An aspartate on an exposed helix marks this site, held in the starting model by two binder arginines and flanked by a hydrophobic patch. It belongs to the target, a DUF6455 domain-containing protein from Mesorhizobium.

Target sequence: MTFLDYLISADARTTLMDRMMRKLGVDRQLKVVADHTAVTKRAVDRCRSCGHQDECSVWLDEHQQADNPPDYCRNSDLIARLRHAAGQR

Starting minibinder, 66 residues: SPIDRLIRKARERASEFSENDRRLLSQMIDKLRRAAEAEDESELAFLMFYIRMAVSQPDPEAFLDL

This is the structural model for those sequences.
């Protein structure tokens, strides 16, 4: 039960995180940063601690394109760093 | 299970990837199964995210060249 609850949560949160990173154009940048495995793990953990998953899902449905994540997104600093790195290429 | 669904999606799109990318994806799927068996939550979350990102690509030819 507890591990199954984790699987369901991780599936939901990795789905939202993939949608967010793709919408903001930074999904491929995450793989090329130093220590990307640890960076990705921390990003997923931040998303799992977020209480705004329903708001996040609605926001993703309502925005065709975006330059910035919603204000409550705990990965906003990471996304900004990834976008800066993408711009320098 | 969420893991089985993700692996099924990866297999559906496997023919769209290059041989090298298919090999890398297969290795990530093997790691995902091992992480699930070990109940390694961090590794599981990481692998679920990257496999999902790979199988969600509109243009798969450039994904694993990063």
């Amino acid at each position: 039960m507890t591990f199954l609850d984790y699987l369901i949560s991780a599936d939901a949160r990795t789905t939202l995180m993939d949608r967010m990173m793709r919408k903001l154009g930074v999904d491929r940048q995450l793989k090329v940063v130093a220590d990307h495995t640890a960076v990705t793990k921390r990003a997923v953990d931040r998303c799992r601690s977020c209480g705004h998953q329903d708001e996040c899902s609605v926001w993703l449905d309502e925005h065709q394109q975006a330059d910035n994540p919603p204000d409550y997104c705990r990965n906003s600093d990471l996304i900004a760093r990834l976008r800066h790195a993408a711009g320098q290429r | 299970s969420p893991i089985d669904r993700l692996i099924r999606k990866a297999r559906e799109r496997a023919s769209e990837f290059s041989e090298n990318d298919r090999r890398l994806l297969s290795q990530m799927i093997d790691k995902l199964r091992r992480a699930a068996e070990a109940e390694d939550e961090s590794e599981l979350a990481f692998l679920m995210f990257y496999i999902r990102m790979a199988v969600s690509q509109p243009d798969p030819e450039a994904f694993l060249d990063l």

All structures and binding changes here are computed, not measured. That aspartate is target Asp11, paired with binder Arg5 and Arg52, and the binder's third helix supplies most of the interface. Each design is compared with the parent sequence, the best one so far.

Q: Does E41K/A62I undermine what the parent sequence does well?

A: No, it is predicted to build on it, and both mutations are kept. Binder Lys41, in the third helix, retains glutamate's packing and backbone hydrogen bond with target Tyr6. Position 62, in the fourth helix, makes no lasting contact either way, but its neighbours now reach target Lys31 and Val32. Neither mutation can be credited alone.

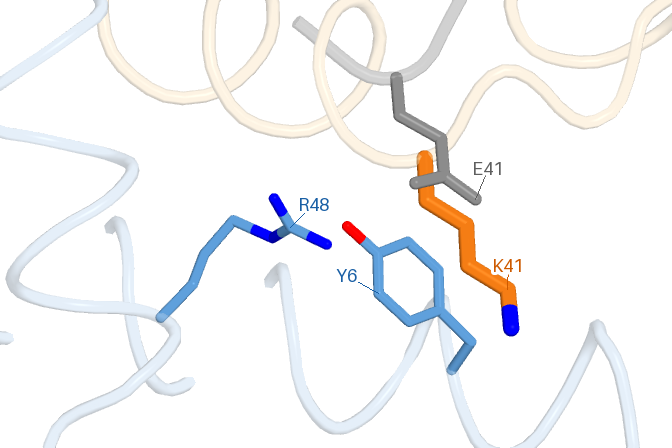
E41K beside target Tyr6 and Arg48, with the old side chain gray, the new one orange and target residues blue. In every panel, a dashed line is a polar contact in that particular model; the description keeps to bonds found in a majority of the models.

Q: What happens to binding when the binder carries S56N/D65T?

A: Predicted binding improves, and both carry forward. Binder Asn56 keeps serine's hydrogen bond to target Asp18 but drops a backbone bond to Arg22. In the binder's tail, Thr65 hydrogen-bonds to target Thr37, which aspartate only grazed, and this may contribute.

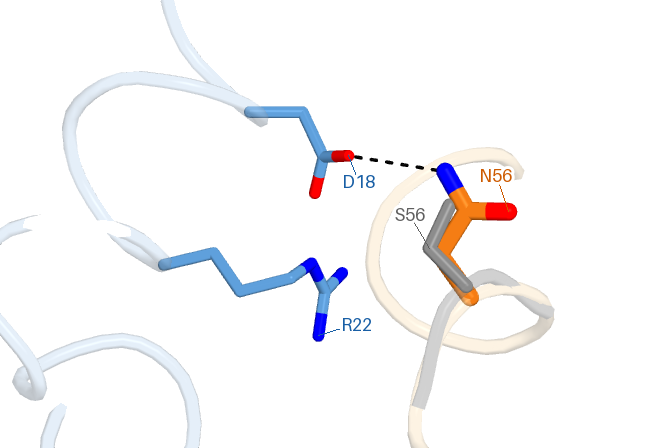
S56N with target Asp18 and Arg22.

Q: Which direction does affinity move with E43D/L64K?

A: Nowhere; computed affinity stays put, as does the parent sequence. Binder Asp43 preserves the salt bridge to target Lys41, so either acid seems to serve. Position 64 has no stable contact before or after.

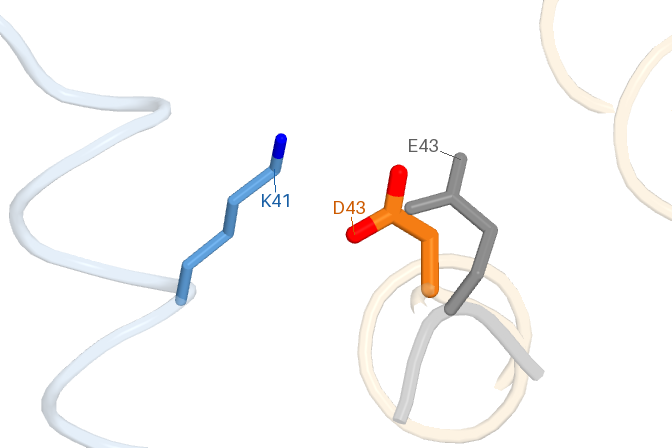
E43D with target Lys41.

Q: Does F46L undercut the parent sequence?

A: No, modelled binding improves, and the mutation stays. Like phenylalanine, binder Leu46 rests against target Thr37, Thr40 and Lys41. The smaller side chain may let the third helix settle differently: binder Tyr50 gains a hydrogen bond to the backbone of target His36, although binder Gln57 loses its bond to target Asp27.

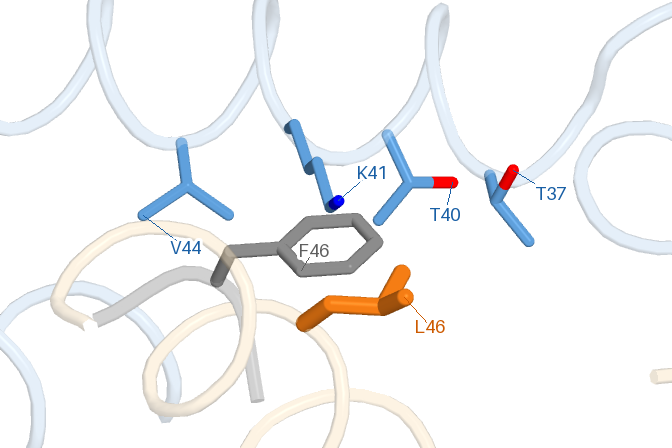
F46L among target Thr37, Thr40, Lys41 and Val44.

Q: What becomes of binding with E61N/I62V?

A: It is expected to deteriorate, so the pair is dropped. Binder Glu61 forms a salt bridge with target Arg28, which neutral asparagine cannot replace. Binder Val62 now leans on that arginine, apparently without compensating, and Tyr50 loses its backbone bond to target His36.

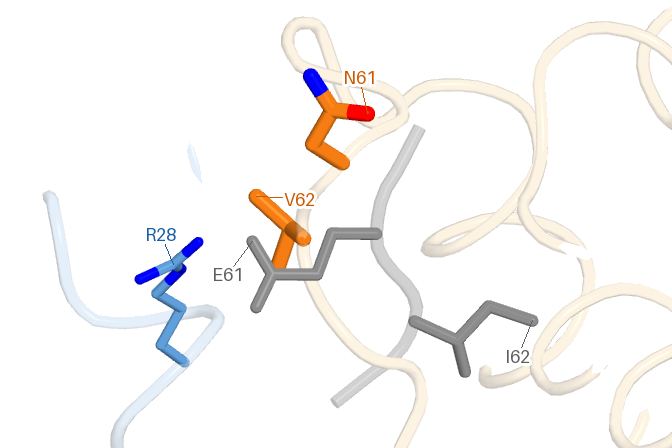
E61N/I62V near target Arg28, with the old binder laid onto the new pose.

Q: Which way does affinity go with L44T/F49D/R52Y/L64K?

A: Sharply downward in the prediction, with no reliable placement of the binder, and the design is discarded. In the parent sequence, Phe49 covers target Met17, Asp18 and Leu30, while Arg52 pairs with target Asp11. Burying an acid beside Asp18 and removing that salt bridge are plausible costs, though the four mutations cannot be separated.

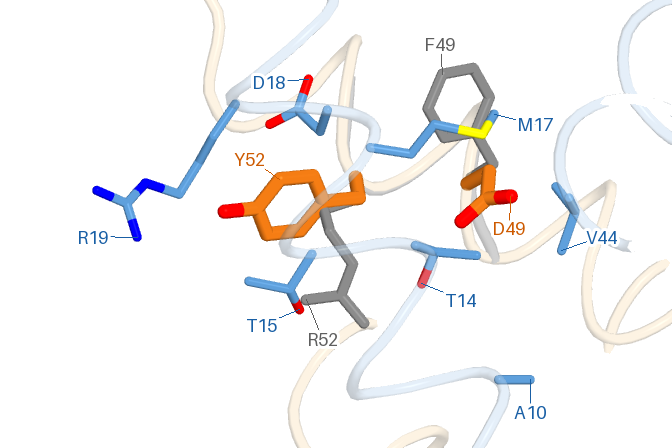
F49D/R52Y overlaid on the earlier pose, near target Thr14, Thr15, Met17 and Asp18.

Q: Does I3V/E39M weaken the parent sequence's hold?

A: No, it keeps pace in the model, but is not adopted. Binder Val3, in the first helix, only brushes target Leu7, where isoleucine packed. In a binder loop, Met39 lies against target Phe3 just as glutamate did.

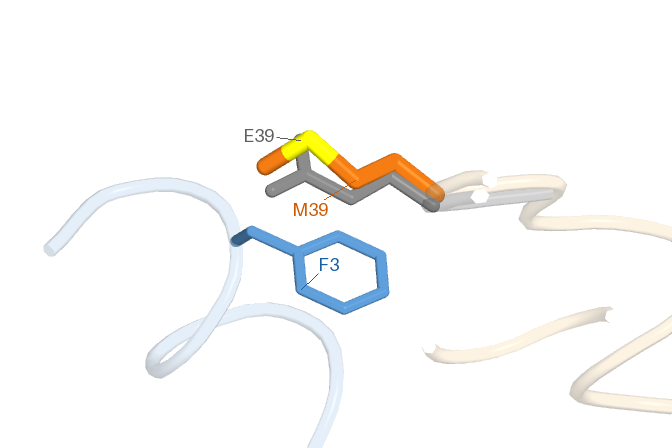
E39M beside target Phe3.

Q: How does binding respond to L44I/M48T/R52T/Q57E?

A: Predicted binding deteriorates greatly, leaving no trustworthy bound structure, and the parent sequence stands. Binder Met48 had spanned target Leu7, Ala10 and Asp11, while Arg52 bonded to target Asp11, Thr14 and Thr15. Short, uncharged threonines probably cannot do these jobs, although the other mutations may share the blame.

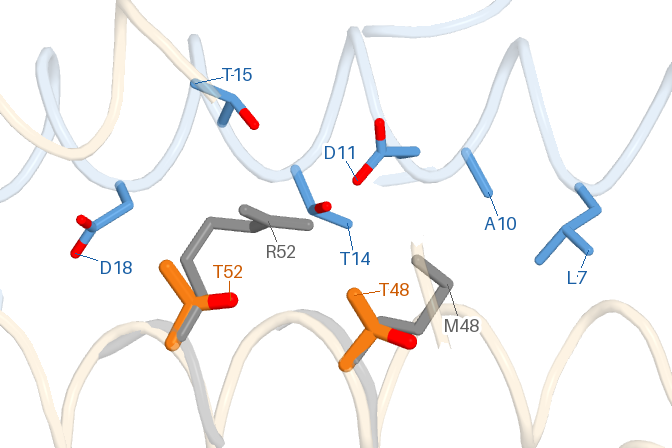
M48T/R52T overlaid on the earlier pose, near target Leu7, Ala10, Asp11, Thr14 and Thr15.

Q: Where does affinity move with K41E/N56S?

A: Downward, by computation, so these reversions are rejected. Binder Glu41 still holds target Tyr6 but lacks lysine's contact with Phe3. Binder Ser56 merely skims target Asp18, where asparagine made a hydrogen bond. Either loss could matter.

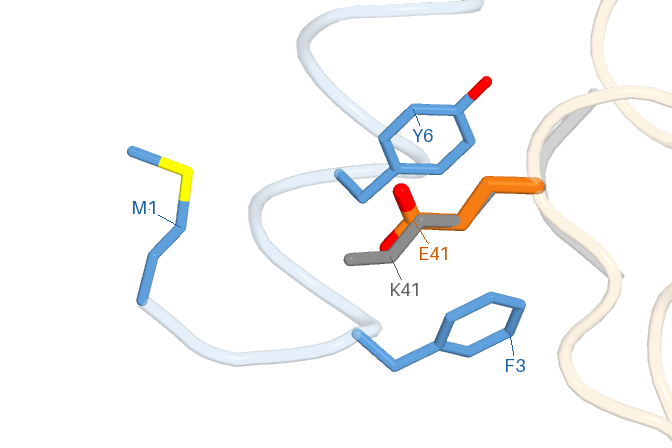
K41E with target Met1, Phe3 and Tyr6.

Q: Does Q57N undermine the parent sequence?

A: No, it builds on it, improving predicted binding, and is kept. In the loop after the binder's third helix, glutamine only grazed target Arg22 and Lys31, whereas Asn57 hydrogen-bonds to target Asp27. An amide one carbon shorter seems better placed, even though binder Glu61 loses its salt bridge to target Arg28.

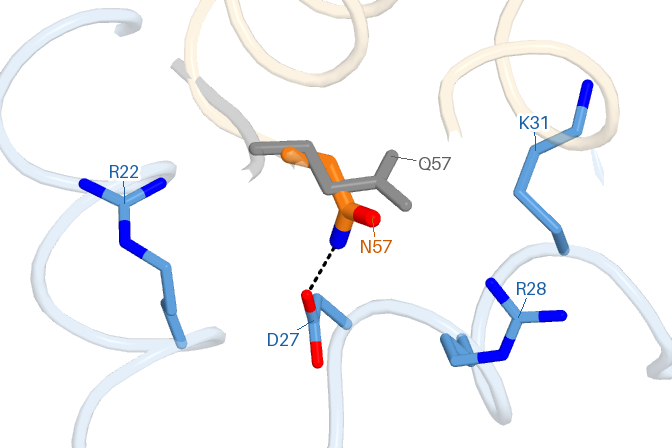
Q57N among target Arg22, Asp27, Arg28 and Lys31.

Q: What happens to binding with F49L/M53Y?

A: Modelled binding falls steeply, no convincing complex emerges, and the pair is set aside. Binder Phe49 had filled the middle of the site, with Met53 lying across target Asp18 and Asp27. A rigid tyrosine may fit poorly where flexible methionine sat, but this design alone cannot assign the cause.

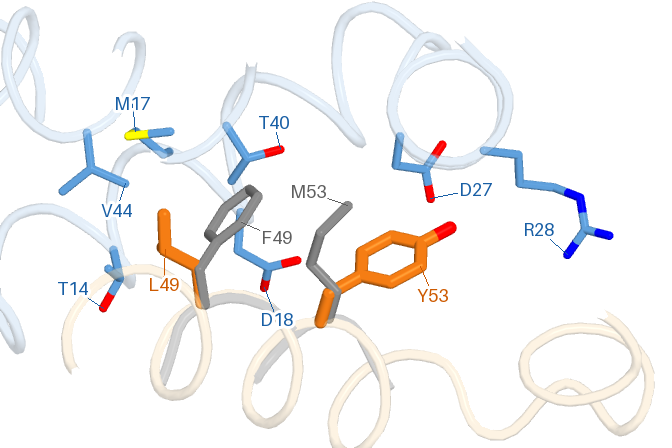
F49L/M53Y overlaid on the earlier pose, near target Thr14, Met17, Asp18 and Asp27.

Q: Which direction does affinity take with F17L/L44A/F49L/L66Q?

A: Upward, in the prediction, and all four carry forward. Binder Leu49 keeps target Thr14, Met17 and Asp18 but gives up Leu30 and Thr40. Binder Ala44 loosens contact with target Phe3, Tyr6 and Leu7, binder Gln66 loses a backbone bond to target His36, and position 17 stays off the interface.

These losses do not explain the gain. Smaller side chains may allow a shift, since binder Ala45, Met53 and Asp59 gain contacts with target Tyr6, Met21 and Arg28, respectively. Leucine's acceptance here also casts suspicion on M53Y in the previous design.

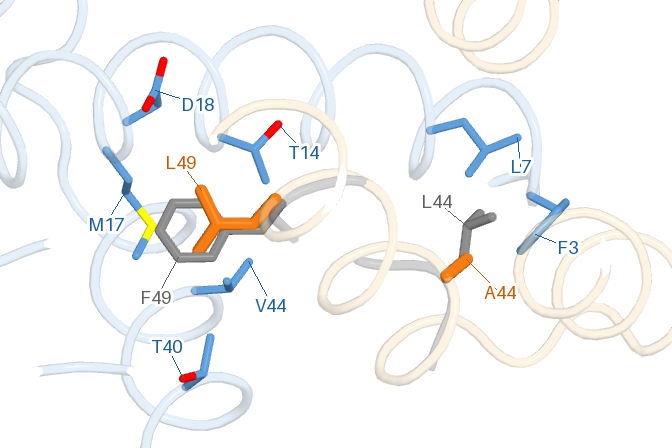
F49L/L44A with target Phe3, Leu7, Thr14, Met17 and Asp18.

Q: Does D40F compromise what the parent sequence achieves?

A: Yes, severely, according to the model, which can no longer place the binder with confidence; aspartate stays. Binder Asp40 hardly reaches target Phe3, so contacts do not explain this. It sits just before the third helix, where aspartate can cap a helix and phenylalanine cannot, suggesting a structural role.

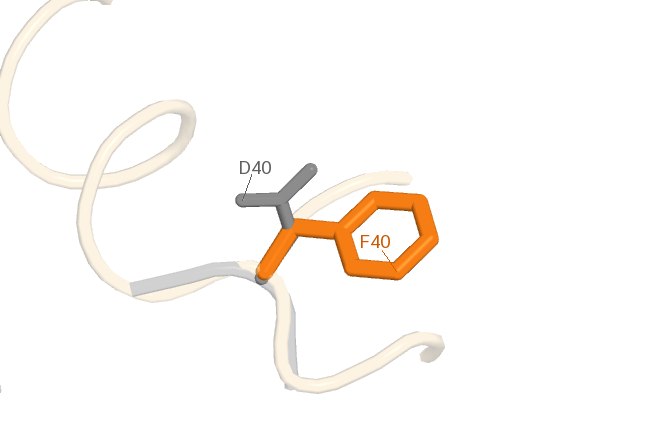
D40F overlaid on the earlier pose, with no target residue close enough to draw.

Q: What does P2N/N57W do to binding?

A: Computed binding deteriorates greatly, the bound arrangement becomes uncertain, and neither is kept. Binder Pro2 had nestled against target Leu7, Ile8 and Asp11, and binder Asn57 bonded to target Asp27. A polar residue on the hydrophobic patch, a bulky ring replacing the amide, or both could be responsible.

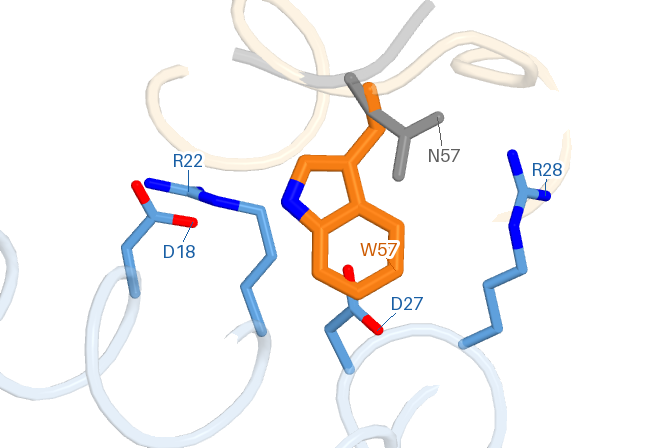
N57W overlaid on the earlier pose, near target Asp18, Arg22, Asp27 and Arg28.

Q: Which way does Y50F move affinity?

A: Predicted affinity stays about level, and tyrosine remains. Binder Phe50 retains the packing against target Lys31, His36 and Thr40 while losing the hydrogen bonds to the latter two. The ring therefore seems to matter more than its hydroxyl.

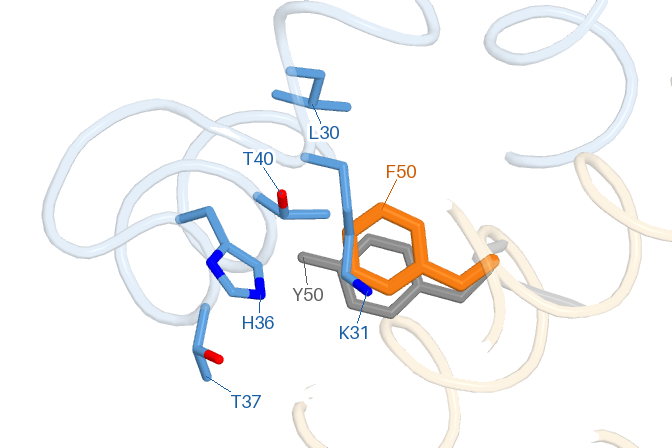
Y50F with target Lys31, His36 and Thr40.

Q: Does K41M/L49F/N56S/I62L undermine the parent sequence?

A: Yes, predicted binding weakens, and the design is dropped. The mutated positions keep their contacts, and binder Phe49 even regains target Leu30 and Thr40. However, binder Tyr50 loses both packing and bonding with Thr40, plus its backbone bond to target His36. Crowding by the larger neighbour is possible in this setting, but no mutation is isolated.

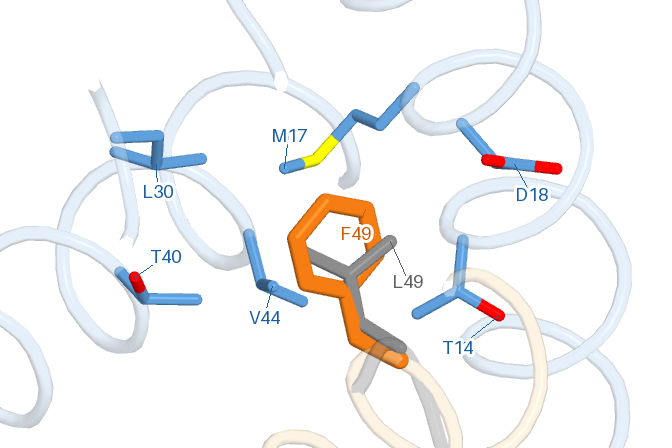
L49F among target Thr14, Met17, Asp18, Leu30 and Thr40.

Q: What happens to binding when the binder carries E39G/Q66L?

A: It is expected to stay level, so the parent sequence is unchanged. Binder Gly39 gives up most contact with target Phe3, and binder Ile62 slips off target Arg28 and Val32. Binder Leu66 restores a backbone bond to target His36, perhaps offsetting those losses.

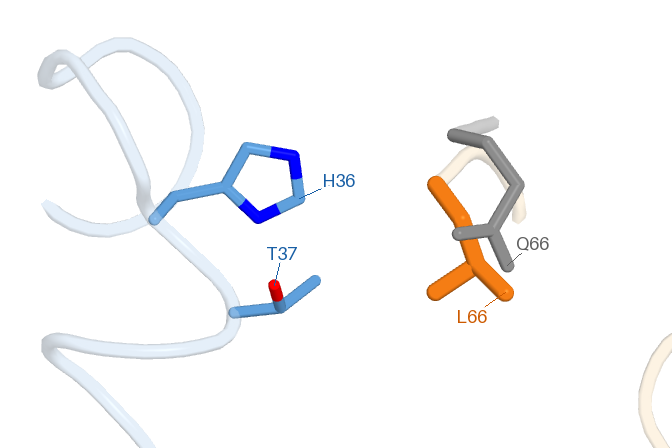
Q66L beside target His36 and Thr37.

The best design overall carries F17L/E41K/L44A/F46L/F49L/S56N/Q57N/A62I/D65T/L66Q. It is predicted to bind far better than the start, with a confidently modelled interface.

Final sequence: SPIDRLIRKARERASELSENDRRLLSQMIDKLRRAAEAEDKSEAALLMLYIRMAVNNPDPEIFLTQ

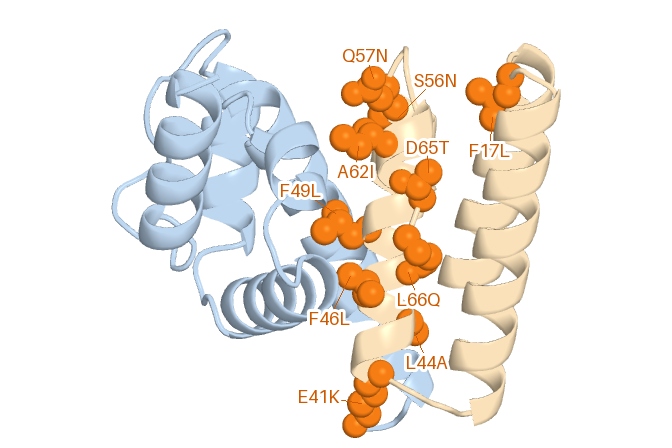
The final complex, with the target pale blue, the binder pale orange and side chains that differ from the start as orange spheres.

The predictions favor a binder whose third helix carries the interface with moderately sized hydrophobic side chains: Leu46 against target Thr37 and Thr40, Met48 against target Ala10, Leu49 against target Met17, and Met53 against target Met21. An aromatic ring at binder position 50 suits target His36, with or without a hydroxyl.

For the target's acids, they favor arginines at binder positions 5 and 52 facing Asp11, and asparagines at 56 and 57 facing Asp18 and Asp27. At the edges, binder Pro2 covers target Leu7, binder Lys41 covers target Phe3 and Tyr6, and binder Ile62 meets target Arg28, Lys31 and Val32. Binder position 39 appears tolerant, and 43 accepts either acid.

They disfavor phenylalanine in place of binder Asp40. Less certainly, because these mutations come in combinations, they also argue against losing Arg52, placing an acid at 49, or putting bulky rings at 53 and 57.